Mutating an antibody Fv against a citrus leucine-rich repeat protein

The target is the leucine-rich repeat-containing N-terminal plant-type domain-containing protein of Citrus unshiu.

Target sequence: MSSILDIRLTNNRLSGELPKNICNYLPYLKALFLDKNMLHGKIPSALSKCKQLQQLNLQFNNLSGAIPKEIGNLTMLKGIYLEYNKLHSEIPHEIANLRI

Starting Fv, numbered sequentially along each chain: VH: QVQLQESGPGLVKPSETLSLTCTVSGGSISSDDYIWGWIRQPPGKGLEWIGSIHDPDWTYYNPSLKSRVTISVDTSKNQFSLKMNSMTAADTAVYYCARADIDRPGPIVIGNNDGFAYWGQGTLVTVSS VL: QSALTQPPSVSGAPGQRVAISCTGSSAISDRVFIVHWYQQLPRTAPKLLIYGNDKRPSGVPDRFSGSQSGTSASLVITGLQPEDEADYFCQSGDGKDDAVVFGTGTKVTVL

Computed backbone of the complex, before any changes:
Amino acid sequence: MSSILDIRLTNNRLSGELPKNICNYLPYLKALFLDKNMLHGKIPSALSKCKQLQQLNLQFNNLSGAIPKEIGNLTMLKGIYLEYNKLHSEIPHEIANLRI
Amino acid sequence: QVQLQESGPGLVKPSETLSLTCTVSGGSISSDDYIWGWIRQPPGKGLEWIGSIHDPDWTYYNPSLKSRVTISVDTSKNQFSLKMNSMTAADTAVYYCARADIDRPGPIVIGNNDGFAYWGQGTLVTVSS
Amino acid sequence: QSALTQPPSVSGAPGQRVAISCTGSSAISDRVFIVHWYQQLPRTAPKLLIYGNDKRPSGVPDRFSGSQSGTSASLVITGLQPEDEADYFCQSGDGKDDAVVFGTGTKVTVL
Repeated sequence: MSSILDIRLTNNRLSGELPKNICNYLPYLKALFLDKNMLHGKIPSALSKCKQLQQLNLQFNNLSGAIPKEIGNLTMLKGIYLEYNKLHSEIPHEIANLRI
Repeated sequence: QVQLQESGPGLVKPSETLSLTCTVSGGSISSDDYIWGWIRQPPGKGLEWIGSIHDPDWTYYNPSLKSRVTISVDTSKNQFSLKMNSMTAADTAVYYCARADIDRPGPIVIGNNDGFAYWGQGTLVTVSS
Repeated sequence: QSALTQPPSVSGAPGQRVAISCTGSSAISDRVFIVHWYQQLPRTAPKLLIYGNDKRPSGVPDRFSGSQSGTSASLVITGLQPEDEADYFCQSGDGKDDAVVFGTGTKVTVL
């Protein structure tokens, strides 16, 4: 079990999909910066298991599909940056109503 | 101060390819902070976004035009370019290049939605036989 | 393709207040509807007037202001001046395809 609080892998030519089990290995994660990579696939709903997450930056990737409503369970979020991807335009109500 | 200047032909025959270049002066095209765009305006009509480029790996296109548009950057010349295939009379317009500053105006930011603060003067491209 | 709807024209006398609406798709939450505004004088390039709903770039007079509520945004010009006669365009995003969308445009006439 890792005590890592902050992951910054901006512009690292990472490919593939976001691991569905990342929060199992990094339960205390506060910031996840994976912007400017070559990630594809969907944002996993299991990302909501990172209960301490405050900053989520996934901009400049090839992520697709809908934004999971379960991300709205991350009540500590202070910023969500998903621009410049291939995501659905409709924002789940649960995310739009986060108290940020 | 940053300046943008469009260059290229003012007249294109139907079915031919339009090629335009935007030369950037007073600033570097290689910044992580900017999005470089092409926008057009048919005479007497509204603005239409054609596409944008951040760097060679990150290009974005208007879906109605995507099949015939390519935007590229040449960092050695501090330029970015537009290529548009299969031109028709409906493509007659003033073509602008522009720069947007990447901004996080709030805590939730989704989509290509930065404001274009710097524009070229525009160049009229007429498509006629 | 999604459109941002604006009134085709508005008018006012010098010194008066005019407002221009920009209405987006009802599918977008009001928390994420971010609008930019441009002024376009005749035969010139558009000029960024308001960004991020309500912020003014340096050099833009404070008689220009922006606001947003729901899937609608508004540009307000107070103390209307003859030089404000221009076309005004809003801009937002279409998150479905990461596309930039401009509004239909509004001609402001100073009487």

All structures and binding changes reported here are computed, not measured.

Step 1. Heavy-chain W58F alters CDR-H2; Trp58 has no assignable contacts because the starting design lacks a reliable pose. The mutation likely makes the Fv a tighter binder, and it enters the working design. Phe58 rests against target Lys36 and Phe60, where a smaller ring may fit more easily.

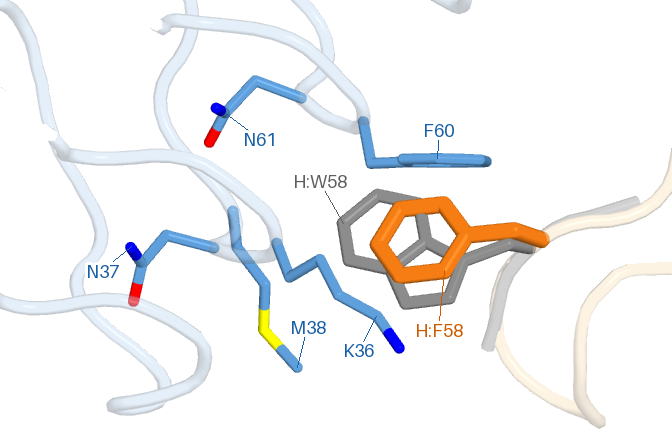
Heavy-chain W58F near target Lys36, Asn37 and Phe60, with the old side chain gray, the new one orange and target residues blue. In every panel, a dashed line is a polar contact in that particular model; the text goes by what most predictions agree on, which may be fewer bonds.

Step 2. Heavy-chain I35K replaces a CDR-H1 isoleucine lying against target Phe60 and Tyr84. Interaction with the target is predicted to be strongly disfavoured, and the mutation is dropped. No dependable pose emerges, plausibly because this aromatic patch tolerates a buried charge poorly.

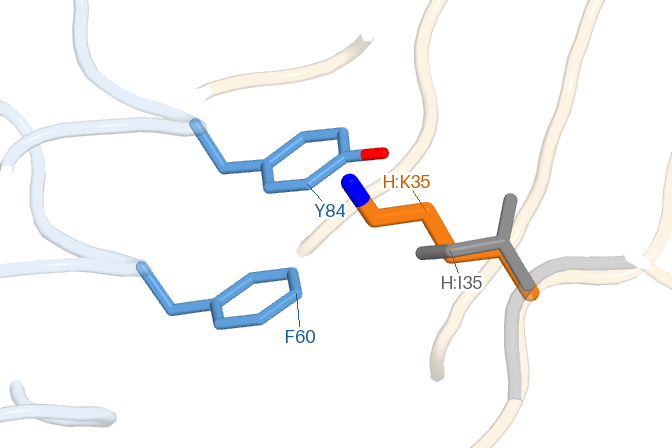
Heavy-chain I35K overlaid on the earlier pose, beside target Phe60 and Tyr84.

Step 3. Heavy-chain G106S/V109S/N112P changes CDR-H3. Gly106 grazes target Tyr81. Val109 pairs its backbone with target Ile80 and Leu82 and contacts Tyr81 and Glu83, while Asn112 leans on target Tyr84 and hydrogen-bonds to its backbone. The set is likely a setback and is not kept. The pose becomes uncertain, perhaps through altered loop shape, but no mutation can be singled out.

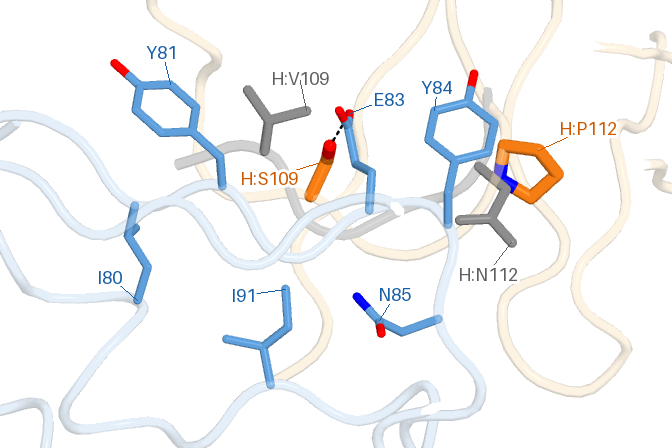
Heavy-chain V109S/N112P with target Ile80, Tyr81, Glu83 and Tyr84.

Step 4. Heavy-chain H54L/N112I accompanies light-chain R31Y. His54 in CDR-H2 hydrogen-bonds to target Lys36 and contacts Phe60, Asn112 holds target Tyr84, and Arg31 in CDR-L1 lies on target Ile91. Binding is computed to be much weaker, so the working design stands. No pose is well defined; removing two hydrogen-bonding side chains together may contribute.

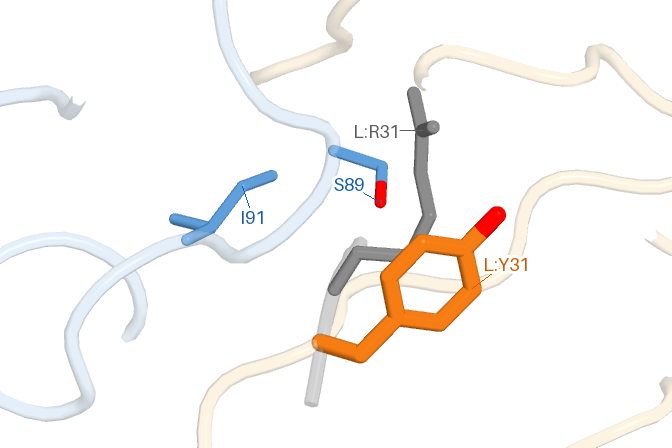
Light-chain R31Y near target Ser89 and Ile91.

Step 5. Light-chain G95Y replaces a CDR-L3 glycine whose backbone hydrogen-bonds to target Ser89. The prediction flags a possible affinity loss, and glycine stays. The variant finds no settled pose, suggesting that the loop needs glycine's flexibility or lacks room for a ring.

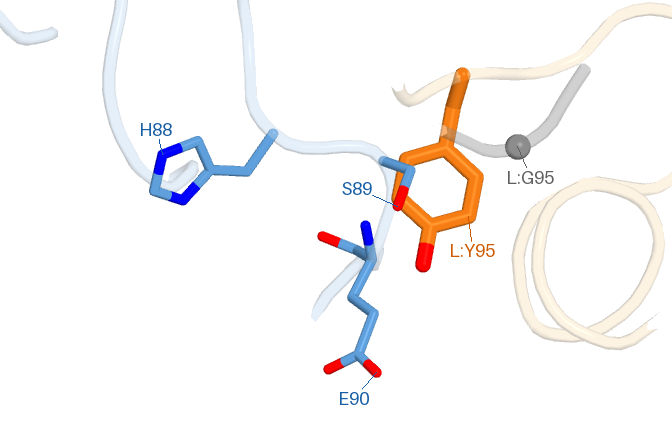
Light-chain G95Y overlaid on the earlier pose, beside target His88, Ser89 and Glu90.

Step 6. Heavy-chain F58H/I110V accompanies light-chain D98N. Phe58 contacts target Lys36 and Phe60, Ile110 in CDR-H3 meets target Ile67, Leu82 and Ile91, and Asp98 in CDR-L3 forms a salt bridge with target Lys86. The set likely makes a tighter binder and joins the working design.

His58 keeps the old packing, adds target Asn37, and hydrogen-bonds to the backbones of Asn37 and Phe60. Val110 retains its predecessor's partners and adds target Ser89. Asn98 trades the salt bridge for packing on target Tyr84 and a hydrogen bond to the Asn85 backbone. The new bonds may outweigh the losses, which include the salt bridge from heavy-chain Asp55 to target Lys36, though credit cannot be apportioned.

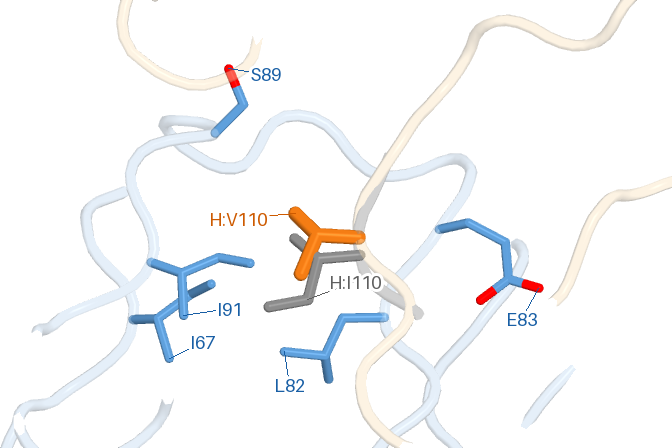
Heavy-chain I110V among target Ile67, Leu82, Ser89 and Ile91.

Step 7. Heavy-chain H54L alone replaces a histidine that now simply packs against target Lys36 and Phe60. Interaction is predicted to be essentially unaffected, and the mutation is set aside. Leu54 covers the same residues, suggesting that packing is the main job here. Heavy-chain Asp32 gains a backbone hydrogen bond to target Lys36, while heavy-chain Ile35 leaves target Phe60 and heavy-chain Arg104 loses its salt bridge with target Glu83.

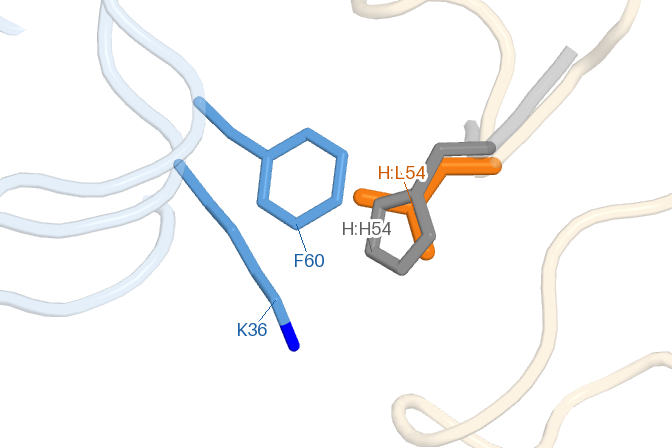
Heavy-chain H54L beside target Lys36 and Phe60.

Step 8. Heavy-chain N113Q/D114K accompanies light-chain K96I. In CDR-H3, Asn113 brushes target Tyr84 and Asp114 hydrogen-bonds to it; Lys96 in CDR-L3 skims target Lys86. The set is likely a major setback and is discarded. No reliable pose remains. Replacing a hydrogen-bond acceptor with a long cation at heavy-chain 114 is a plausible, unisolated cause.

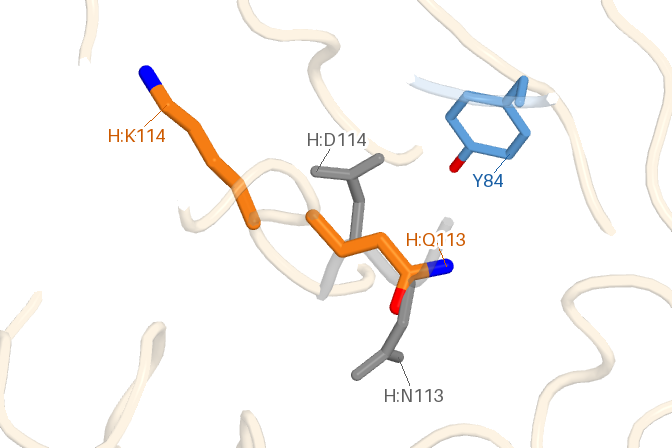
Heavy-chain N113Q/D114K overlaid on the earlier pose, beside target Tyr84.

Step 9. Heavy-chain H54L/V109S/N112P replaces His54, on target Lys36 and Phe60; Val109, backbone-paired with target Ile80 and Leu82; and Asn112, bonded to the target Tyr84 backbone. Binding is computed to be tighter, and all three mutations are carried forward.

The pose shifts. Leu54 keeps both partners, Ser109 gives up the backbone pairing and touches only target Glu83, and Pro112 packs against target Tyr84. Heavy-chain Ile102 gains a backbone hydrogen bond to target Gln59, while heavy-chain Ile108 and Val110 reach target Ile80 and Leu87, respectively. Salt bridges to target Lys36 and Glu83 disappear. Since H54L alone was neutral, the gain probably involves a reseated CDR-H3. The same loop mutations fared differently in step 3, so G106S or the earlier background apparently matters.

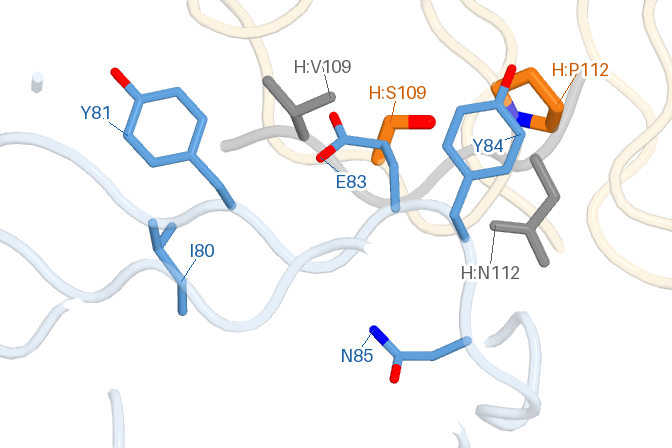
Heavy-chain V109S/N112P with target Ile80, Tyr81, Glu83 and Tyr84.

Step 10. Heavy-chain L54F/Y60H/R104P alters Leu54, on target Lys36 and Phe60; Tyr60 in CDR-H2, on target Phe60 and Tyr84; and Arg104 in CDR-H3, which grazes target Tyr81. The prediction flags a possible large affinity loss, and the set is dropped. In a shifted pose, Phe54 keeps both contacts and Pro104 meets target Tyr81, but His60 retains only target Tyr84. Heavy-chain His58 leaves target Asn37, and the bond to target Gln59 breaks. Poorer coverage around target Phe60 may contribute.

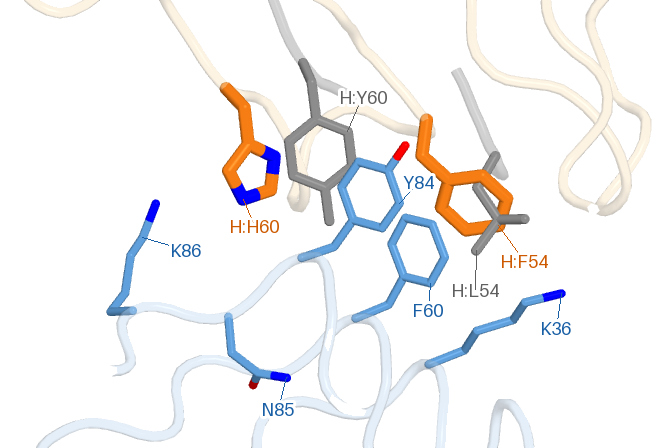
Heavy-chain L54F/Y60H with target Lys36, Phe60 and Tyr84.

Step 11. Heavy-chain Y60I/R104F accompanies light-chain R31F. Tyr60 spans target Phe60 and Tyr84, while Arg104 and Arg31 only skim target Tyr81 and Ser89, respectively. The set likely makes a much looser binder and is not adopted. The pose is unresolved; losing the tyrosine ring, the best-engaged of the three, is a reasonable suspect.

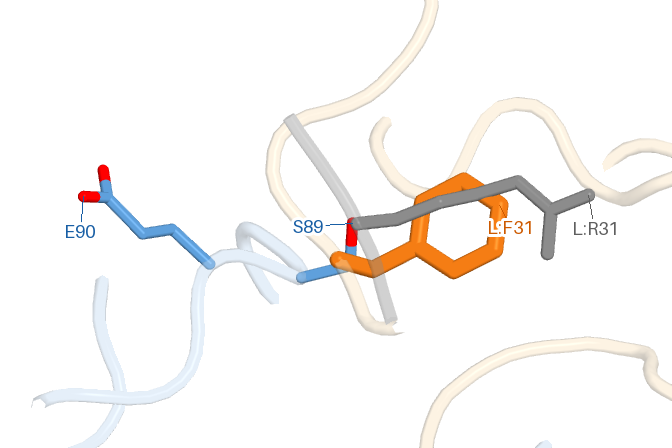
Light-chain R31F near target Ser89 and Glu90.

Step 12. Heavy-chain Y60N/I108L/S109I changes the same tyrosine, along with Ile108, on target Ile80, Ile91 and Ile95, and Ser109, on target Glu83. Interaction is predicted to be strongly disfavoured, leaving the working design unchanged. Leu108 keeps its partners and Ile109 adds a backbone hydrogen bond with target Glu83, but Asn60 only brushes target Tyr84 and Lys86. Contacts with target Gln59 and Leu87 lapse. Again, the missing ring may be costly.

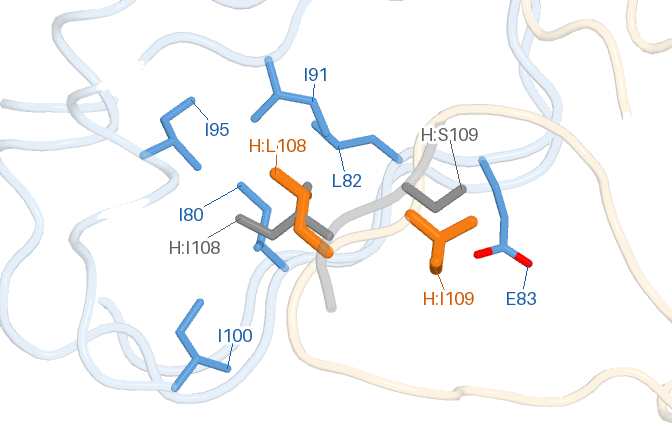
Heavy-chain I108L/S109I with target Ile80, Glu83, Ile91 and Ile95.

Step 13. Heavy-chain H58F/V110I accompanies light-chain V32I. His58 bonds to the target Asn37 and Phe60 backbones, Val110 contacts target Leu87 and Ser89, and Val32 in CDR-L1 touches target Ile91. The set is likely a major setback and is rejected. The pose moves: Phe58 packs without those hydrogen bonds, Ile110 returns to target Ile67, Leu82 and Ile91, and Ile32 keeps its partner. Two new salt bridges to target Lys36 apparently cannot offset the lost bonds, including the one to target Gln59.

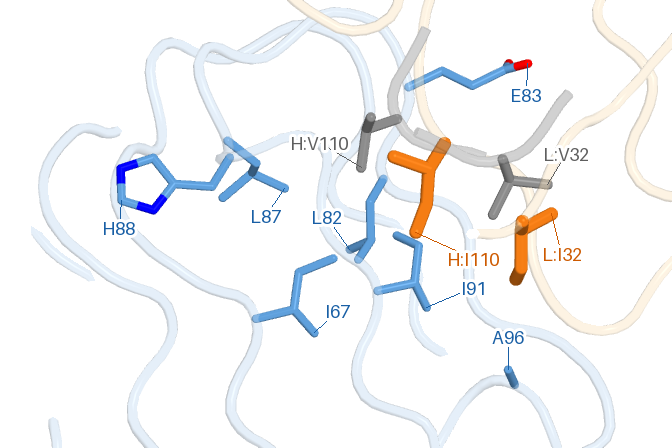
Heavy-chain V110I and light-chain V32I with target Ile67, Leu82, Leu87 and Ile91.

Step 14. Heavy-chain D55Y/H58Y/V110N replaces Asp55 in CDR-H2, which grazes target Asn11; His58, on target Lys36, Asn37 and Phe60; and Val110, on target Leu87 and Ser89. Binding is computed to be much weaker, and nothing is kept. Tyr55 makes no lasting contact, Tyr58 swaps histidine's two backbone bonds for one to target Lys36, and Asn110 bonds to the target His88 and Ser89 backbones but leaves Leu87. The bond to target Gln59 also goes. The new polar contacts seem poor substitutes for the old fit.

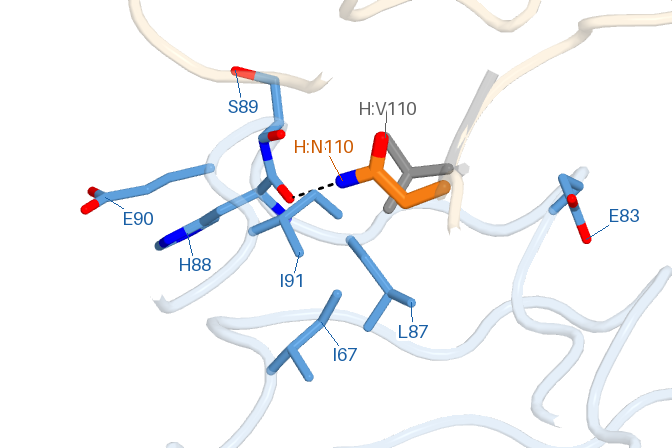
Heavy-chain V110N with target Leu87, His88, Ser89 and Ile91.

Step 15. Heavy-chain R104Y/V110A/P112K alters Arg104, at the edge of target Tyr81; Val110, on target Leu87 and Ser89; and Pro112, on target Tyr84. The prediction flags a possible large affinity loss, and the set is discarded. Tyr104 packs against target Tyr81, but Ala110 makes only glancing contacts, Lys112 moves to target Glu83, and the bond to target Gln59 is lost. Thinner packing and a less constrained loop may both matter.

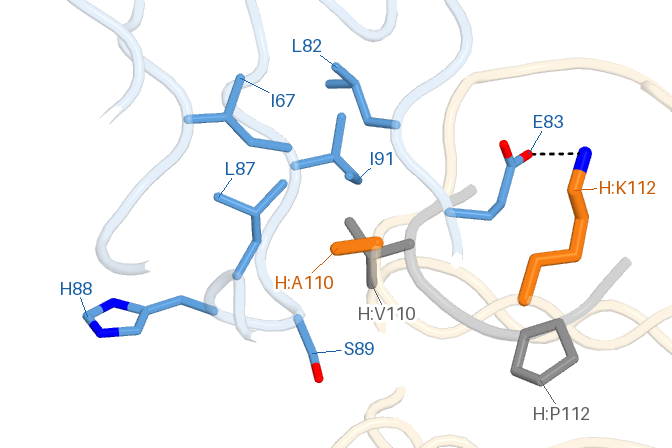
Heavy-chain V110A/P112K with target Glu83, Leu87, Ser89 and Ile91.

The best design is that of step 9, carrying heavy-chain H54L/W58H/V109S/I110V/N112P and light-chain D98N. It is predicted to bind far better than the start, with moderate confidence in its interface.

Final sequence: VH: QVQLQESGPGLVKPSETLSLTCTVSGGSISSDDYIWGWIRQPPGKGLEWIGSILDPDHTYYNPSLKSRVTISVDTSKNQFSLKMNSMTAADTAVYYCARADIDRPGPISVGPNDGFAYWGQGTLVTVSS VL: QSALTQPPSVSGAPGQRVAISCTGSSAISDRVFIVHWYQQLPRTAPKLLIYGNDKRPSGVPDRFSGSQSGTSASLVITGLQPEDEADYFCQSGDGKDNAVVFGTGTKVTVL

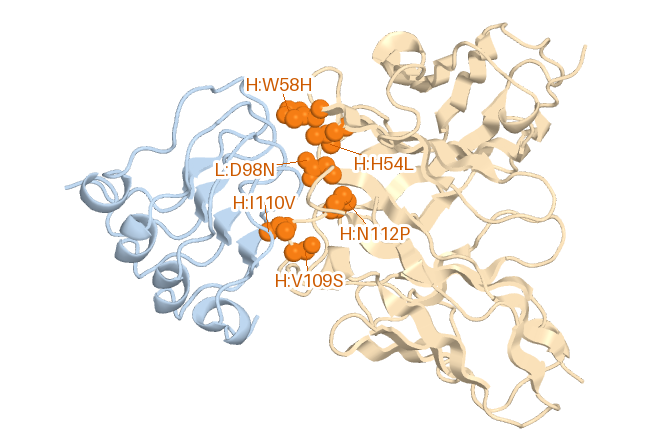
The final complex, with the target pale blue, the binder pale orange and side chains differing from the start as orange spheres.

The predictions favour covering target Phe60 and Tyr84 with nonpolar or aromatic side chains: heavy-chain Ile35, Leu54, Tyr60 and Pro112. They also favour hydrogen bonds from heavy-chain His58 to the target Asn37 and Phe60 backbones, from heavy-chain Asp114 to target Tyr84, and from light-chain Asn98 to the target Asn85 backbone. In CDR-H3, Ile108 suits the target's Ile80, Ile91 and Ile95 cluster, and medium-sized Val110 suits target Leu87 and Ser89. The backbone bond from heavy-chain Ile102 to target Gln59 appears worth preserving, since every later variant with a defined pose loses it and fares much worse.

The predictions argue against lysine at heavy-chain 35 and tyrosine at light-chain 95. Less certainly, because these mutations come in groups, they disfavour replacing heavy-chain His58, Tyr60, Val110 or Asp114, or trading packing and backbone hydrogen bonds for salt bridges.